Side-chain replacements in a minibinder for PTS glucose transporter subunit IIA

The target is PTS glucose transporter subunit IIA from Lachnospiraceae.

Target sequence: MFFKKKEFEIVSPMKGRLISIKDVPDDTFREEMIGKGVAILPDGNEIYAPASGTITTVFPTAHAIGLTTKDGIDLLIHIGLDTVNLKGEGFAVKVQTGEEVQAGDLLLVADFEKIRQAGYRLESPLIICNPEVCKKIVYSDPAFVNPGDVVMKFLK

Starting binder sequence: GRKRSFSSFIDDFEFLGELFLKRFERAIDKGIDDDEEDELFKRFDKFMRKFDNVFRKDFKGDRELYESYIKAYKKYFKLAKDYRKRN

Modelled complex:
Amino acid sequence: MFFKKKEFEIVSPMKGRLISIKDVPDDTFREEMIGKGVAILPDGNEIYAPASGTITTVFPTAHAIGLTTKDGIDLLIHIGLDTVNLKGEGFAVKVQTGEEVQAGDLLLVADFEKIRQAGYRLESPLIICNPEVCKKIVYSDPAFVNPGDVVMKFLK
Amino acid sequence: GRKRSFSSFIDDFEFLGELFLKRFERAIDKGIDDDEEDELFKRFDKFMRKFDNVFRKDFKGDRELYESYIKAYKKYFKLAKDYRKRN
Repeated sequence: MFFKKKEFEIVSPMKGRLISIKDVPDDTFREEMIGKGVAILPDGNEIYAPASGTITTVFPTAHAIGLTTKDGIDLLIHIGLDTVNLKGEGFAVKVQTGEEVQAGDLLLVADFEKIRQAGYRLESPLIICNPEVCKKIVYSDPAFVNPGDVVMKFLK
Repeated sequence: GRKRSFSSFIDDFEFLGELFLKRFERAIDKGIDDDEEDELFKRFDKFMRKFDNVFRKDFKGDRELYESYIKAYKKYFKLAKDYRKRN
């Protein structure tokens, strides 16, 4: 028991409703092509780091952020669906590529009301992009979550 | 869900494809076991097949889209091919 592999936690980056990735209406995410994860329907505009690590990608249109944890897990936070079409409108990035962050640090602010009014879905995937390095991933049950609530656990 | 425009799919494809590129580069630098490699290629193959299917379905003679498709395809195909020959 004491030498059991370390269990790692990934927390919600936003306030909202945790849903299964299978309920995301986008086959790239729903069919787990990019990796394994969950999604959140947002009920707030702030997006926080879901784990401590290094920001590896800020997409030019700011609709998605990539982060690699100290434990070698590549995480993607994708804000809404098809939101690259907003060309950066409604997003205010607070970090840059190469920056080290702690879980709970503010990464960006997204105007979800503006995104919704523009006709985009708000389901926001949180993806482990290299799931093959995980021996087991356990997903939290659907529920309302606050930033910092555990949404996934994994063993390496 | 919402019907996805072809140009936004290509932009997302390029962004999301970079995640695979980084994963392959790490596998080259640090190694990867056989089960992990099989799962990586399964996801990559599915992702590329979707890109091909969307391209075939929605191309409509758009030169910009064609050039983006070819650029992305050459990049990822060459990397995957070189990786397989090394192993």

Every structure and outcome here is a prediction, and none rests on a binding measurement.

What happens when the binder takes Asp12Asn and Arg43Phe? Asp12, in helix 1, hydrogen-bonds to target His63 and lies near the like-charged Asp82. Arg43, in helix 2, hydrogen-bonds to the target backbone at Met33, Ile34 and Cys129, rests against Pro131 and forms a salt bridge with Glu132.

Result: The variant ranks lower, so the starting design remains the incumbent, the best so far and the basis of the next variant. The binder shifts, with Asn12 only grazing the target and Phe43 lying against target Gly35, Lys36 and Pro131. Losing arginine's polar bonds is a likely cause, though Asn12 may contribute.

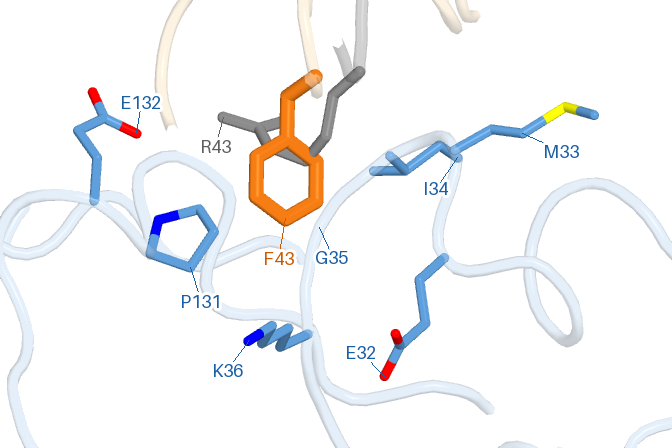
Arg43Phe, with the old side chain gray, the new one orange and target residues, including Met33, Pro131 and Glu132, blue. These views use one predicted model apiece and draw its polar contacts as dashes; the text goes by what most predictions agree on, which may be fewer bonds.

How does Arg43Pro fare alone, replacing the arginine that bonds to the target's backbone and Glu132?

Result: It is expected to reduce affinity, and no reliable binding arrangement emerges. Proline cannot donate those hydrogen bonds and may also distort helix 2.

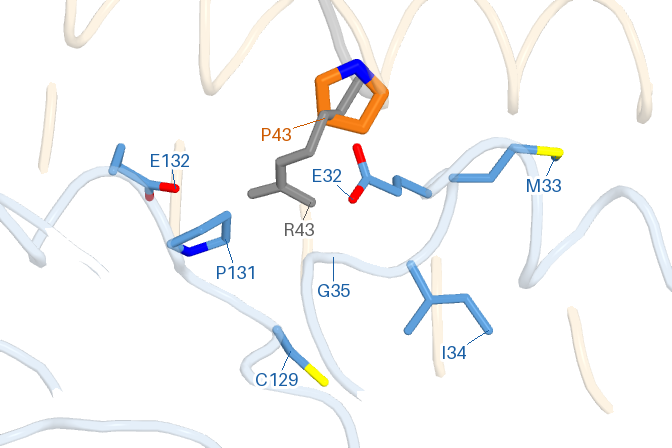
Arg43Pro beside target Met33, Ile34, Cys129 and Glu132.

What does Asp11Arg do, at a helix 1 position that only brushes target Val84?

Result: The ranking is about the same, and the incumbent stays. Arg11 meets target Val84 and hydrogen-bonds to Asn85, but approaches the positive Lys87. Binder Arg4 also loses its salt bridge to target Asp82, so gains and losses may cancel.

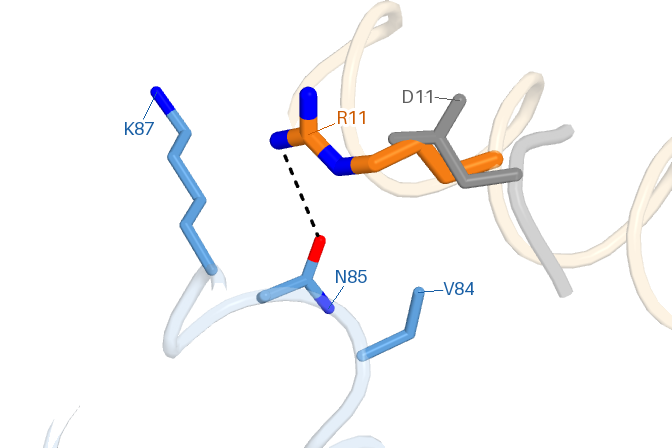
Asp11Arg with target Val84, Asn85 and Lys87.

What follows from Leu40Arg with Lys46Gln, both in helix 2? Leu40 has only marginal contact with target Glu132, while Lys46 lies against target Met33.

Result: The pair ranks far lower, and the binder cannot be placed with confidence. A charge at position 40 might disturb the binder's own packing, or the shorter glutamine might cover target Met33 poorly, but the two effects cannot be separated.

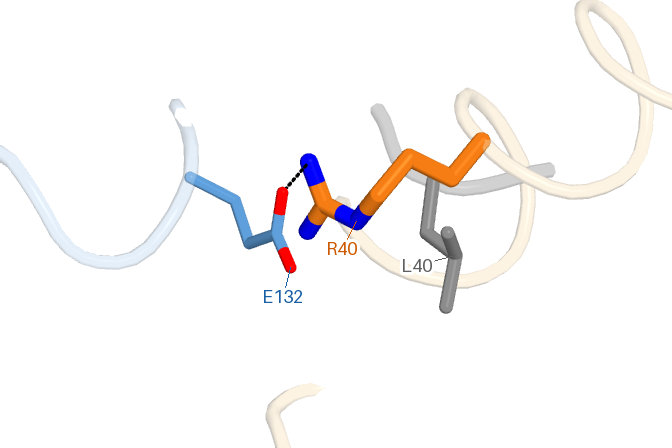
Leu40Arg near target Glu132.

How does Leu16Ile perform together with Arg43Pro? Leu16, in helix 1, touches target Ile34, and Arg43 bonds to the target's backbone and Glu132.

Result: This variant ranks lower. In a shifted complex, Ile16 still meets target Ile34 and Pro43 rests on target Met33 without arginine's polar bonds. Since Arg43Pro also loses alone, the proline is the likelier cause.

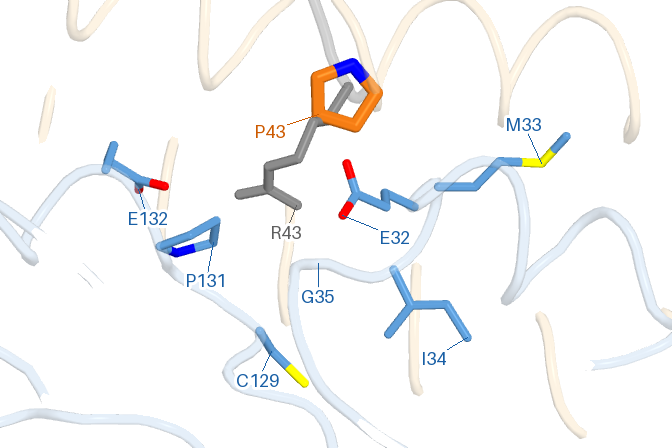
Arg43Pro among target Met33, Ile34, Pro131 and Glu132.

What is the effect of Arg4Phe with Asp11Glu? Arg4, in the binder's opening loop, forms salt bridges with target Asp26 and Asp82, while Asp11 skims target Val84.

Result: The combination is expected to reduce affinity sharply, and it yields no dependable model of the complex. Removing a positive charge beside two target acids may be costly in this design, although neither replacement is isolated here.

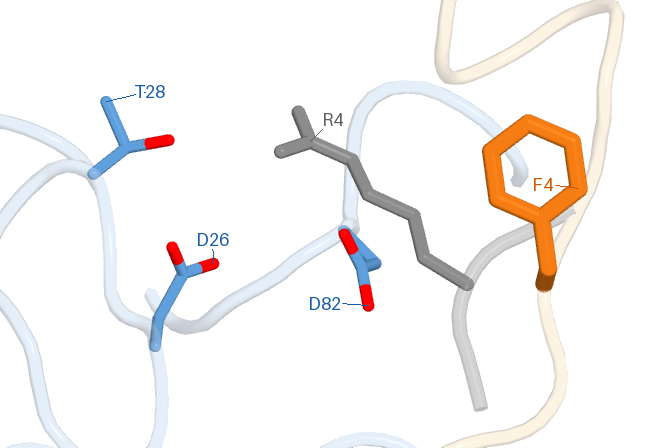
Arg4Phe with target Asp26, Thr28 and Asp82.

How does Ala27Tyr fare, at a helix 1 position with no steady hold on the target?

Result: It ranks higher and becomes the incumbent. Tyr27 hydrogen-bonds to target Glu132, and binder Ser7 gains a hydrogen bond to target Lys87, while binder Phe47 and Lys50 give up some contacts. Tyrosine's long reach and hydroxyl group plausibly help in this arrangement.

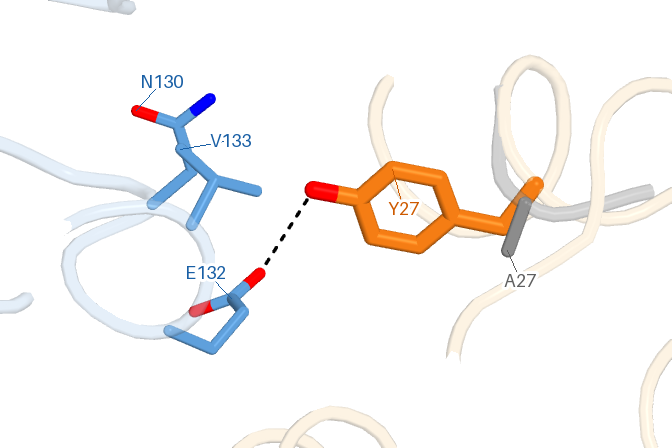
Ala27Tyr beside target Asn130, Glu132 and Val133.

What comes of Leu19Tyr and Arg26Tyr in helix 1? Leu19 sits against target Leu76, and Arg26 forms a salt bridge with target Asp74.

Result: The variant ranks far lower. The binder shifts, Tyr19 hydrogen-bonds to target Asp74 and touches Cys129, and Tyr26 finds no lasting partner. Extra bulk at a hydrophobic contact, the lost salt bridge, or both could be responsible.

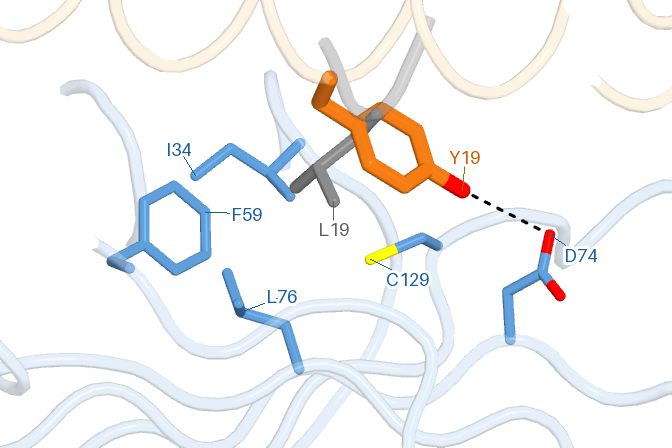
Leu19Tyr with target Ile34, Phe59, Asp74, Leu76 and Cys129.

Where do Leu16Lys and Phe51His leave the design? Leu16 contacts target Ile34, and Phe51, in helix 2, just reaches target Thr28.

Result: Together they are expected to enhance affinity, and both join Tyr27 in the new incumbent. Lys16 forms a salt bridge with target Asp26 and lies along Thr28, while His51 stays peripheral. The binder shifts, bringing its Phe15 against target His63 and Ala64. Lysine seems suited to a spot where hydrophobic surface borders an acid, since it has a long carbon chain and a charged tip, but His51 may share the credit.

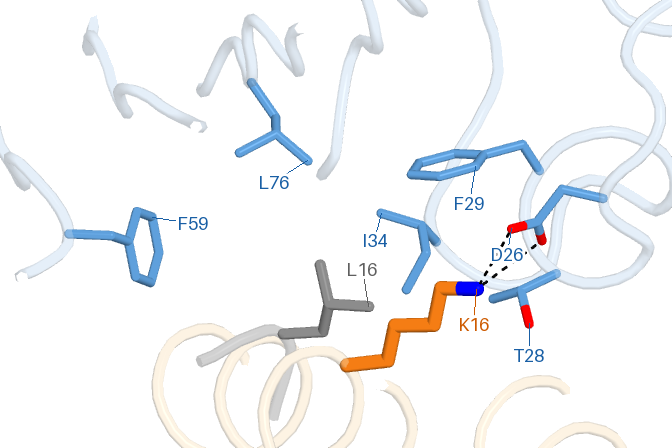
Leu16Lys among target Asp26, Thr28, Phe29 and Ile34.

What happens with Asp12Gly and Lys46Leu? Asp12 now lies near two like charges, target Asp26 and Asp82. Lys46 rests against target Glu31 and Met33 and forms a salt bridge with the former.

Result: The pair ranks lower, and the binder docks differently. Gly12 scarcely reaches target Ile34, and Leu46 keeps no stable contact. Any relief of repulsion is perhaps outweighed by the lost salt bridge or by glycine's tendency to loosen a helix.

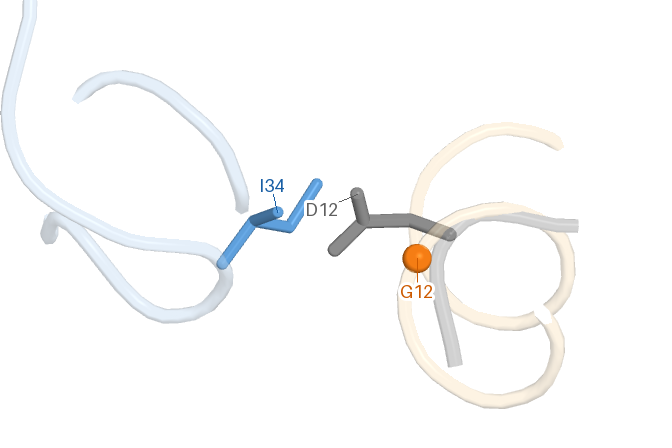
Asp12Gly near target Ile34, with the old binder superimposed on the new arrangement.

How does Phe15Leu with Glu36Lys compare? Phe15, in helix 1, nestles among target Phe59, His63, Ala64, His78 and Val84. Glu36, in helix 2, touches target Glu132.

Result: This variant is expected to reduce affinity greatly. Leu15 retains only target Phe59 and His63, and Lys36 touches target Glu132 and Val133 without forming a salt bridge. Binder Leu19 and Phe20 also lose contact with target Ile34. Leucine probably underfills the aromatic ring's site, though Lys36 may add to the loss.

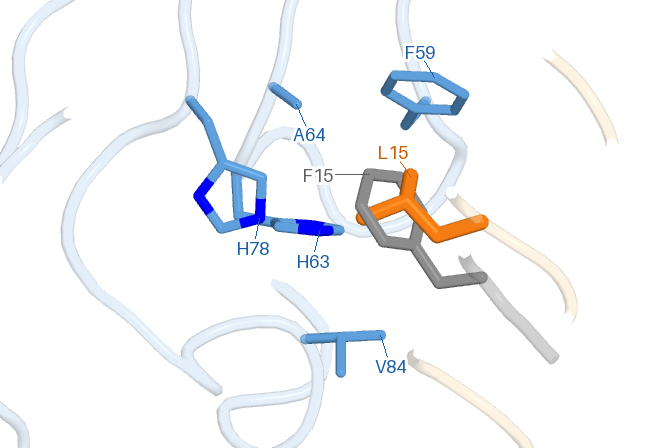
Phe15Leu with target Phe59, His63, Ala64, His78 and Val84.

What does Ser8Glu change, given that this helix 1 serine hydrogen-bonds through its backbone to target Asn85?

Result: The variant ranks about level with the incumbent and is not kept. Glu8 leans on target Asn85 and hydrogen-bonds to Tyr120, apparently an even exchange of polar contacts.

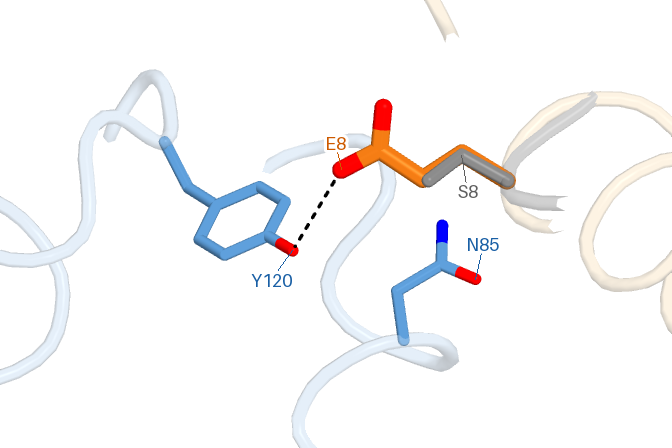
Ser8Glu beside target Asn85 and Tyr120.

What is the outcome of Lys46Pro with Phe47Ile in helix 2? Lys46 engages target Glu31 and Met33, and Phe47 covers target Thr28 and Met33.

Result: The design ranks far lower, with no trustworthy placement on the target. Proline may kink the helix while removing a salt bridge, and isoleucine may not span the surface that the ring covers.

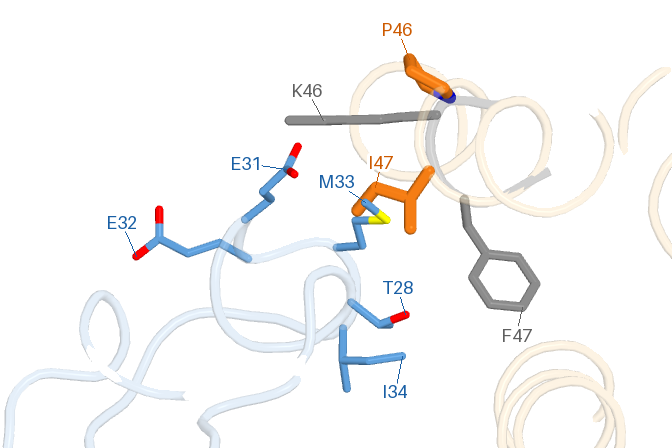
Lys46Pro and Phe47Ile near target Thr28, Glu31 and Met33, with the variant superimposed on the earlier design's arrangement.

How does Arg4Phe fare by itself, now that this loop arginine only grazes target Asp82?

Result: It ranks lower. Phe4 makes no persistent contact with the target. Longer-range attraction to the target's acids may be lost, but the direct contacts do not explain the drop.

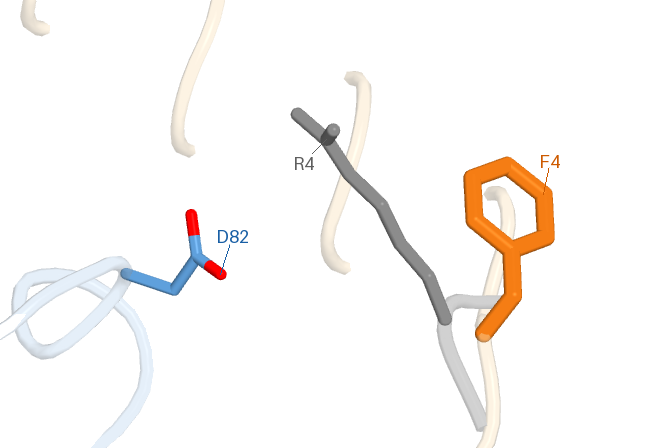
Arg4Phe near target Asp82.

What follows when Tyr27Ala accompanies Glu36Gln? Tyr27 by now only skims target Asn130 and Glu132, while Glu36 lies against that same glutamate.

Result: The variant ranks higher and takes over as incumbent, keeping Lys16 and His51. Ala27 has no regular target partner, while Gln36 stays against target Glu132 and adds a hydrogen bond to its backbone. Binder Lys16 also gains contact with target Phe29 and Ile34. A neutral amide plausibly removes repulsion and supplies a hydrogen-bond donor, although the return to alanine may matter too.

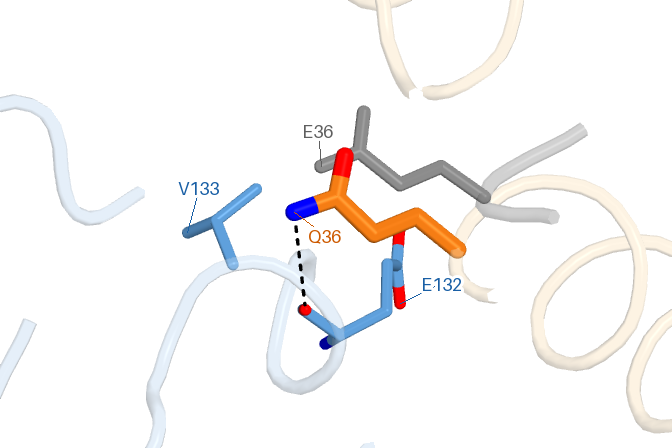
Glu36Gln with target Glu132 and Val133.

What do Lys16His and Gln36Tyr do together? Lys16 forms a salt bridge with target Asp26, hydrogen-bonds to Thr28 and lies along Thr28, Phe29 and Ile34. Gln36 bonds to the backbone of target Glu132.

Result: They are expected to reduce affinity by a wide margin, and the binder's position becomes uncertain. Histidine, shorter and mostly neutral, probably cannot reproduce lysine's salt bridge, and tyrosine may fit poorly in place of the amide.

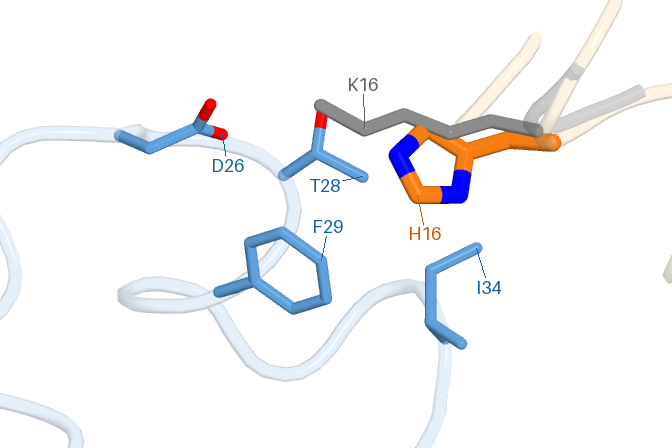
Lys16His among target Asp26, Thr28, Phe29 and Ile34.

How do Arg4Phe and Asp11Glu fare on the present incumbent? Here Arg4 forms a salt bridge with target Asp82, and Asp11 forms one with target Lys87.

Result: The ranking is essentially unchanged, and the incumbent stays. Glu11 preserves its salt bridge, Phe4 has no steady partner, and binder Arg2 settles against target Gly119 and Tyr120. The same pair ranks far lower on the starting design, so the revised interface may depend less on Arg4, or these other contacts may compensate.

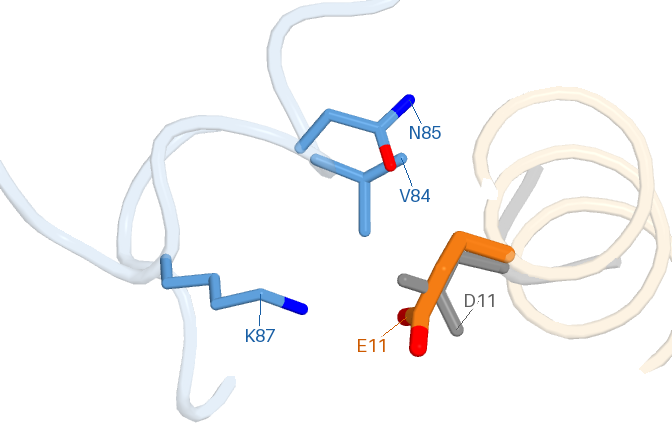
Asp11Glu with target Val84, Asn85 and Lys87.

The best design overall carries Leu16Lys, Glu36Gln and Phe51His. It ranks far higher than the start, and its interface is predicted with confidence.

Final binder sequence: GRKRSFSSFIDDFEFKGELFLKRFERAIDKGIDDDQEDELFKRFDKFMRKHDNVFRKDFKGDRELYESYIKAYKKYFKLAKDYRKRN

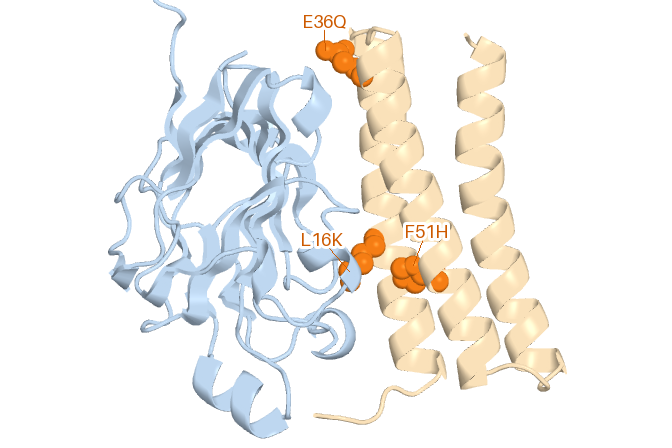
The whole final complex, with the target pale blue, the binder pale orange and the side chains from Leu16Lys, Glu36Gln and Phe51His as orange spheres.

The predictions favor two helices that present a hydrophobic center bordered by mostly positive side chains. On helix 1, that means an aromatic ring at position 15 for the site around target Phe59, His63 and His78, and a leucine at 19 against target Ile34, Phe59 and Leu76. A lysine at 16 reaches past target Ile34 to Asp26, and an arginine at 26 pairs with target Asp74.

On helix 2, they favor arginine at 43, which bonds to the target's backbone and Glu132, and a neutral amide at 36 beside that glutamate. Binder Lys46 and Phe47 cover target Met33, with the lysine also pairing with target Glu31. Most of these preferences come from paired replacements, so individual contributions remain inferences. Binder positions 8 and 11 appear more tolerant, while the value of Arg4 and Tyr27 seems to depend on the rest of the design.

The predictions argue against proline or glycine in the contacting helices, a smaller side chain at 15, a bulkier one at 19, and the removal of the helices' positive charges where they pair with target acids.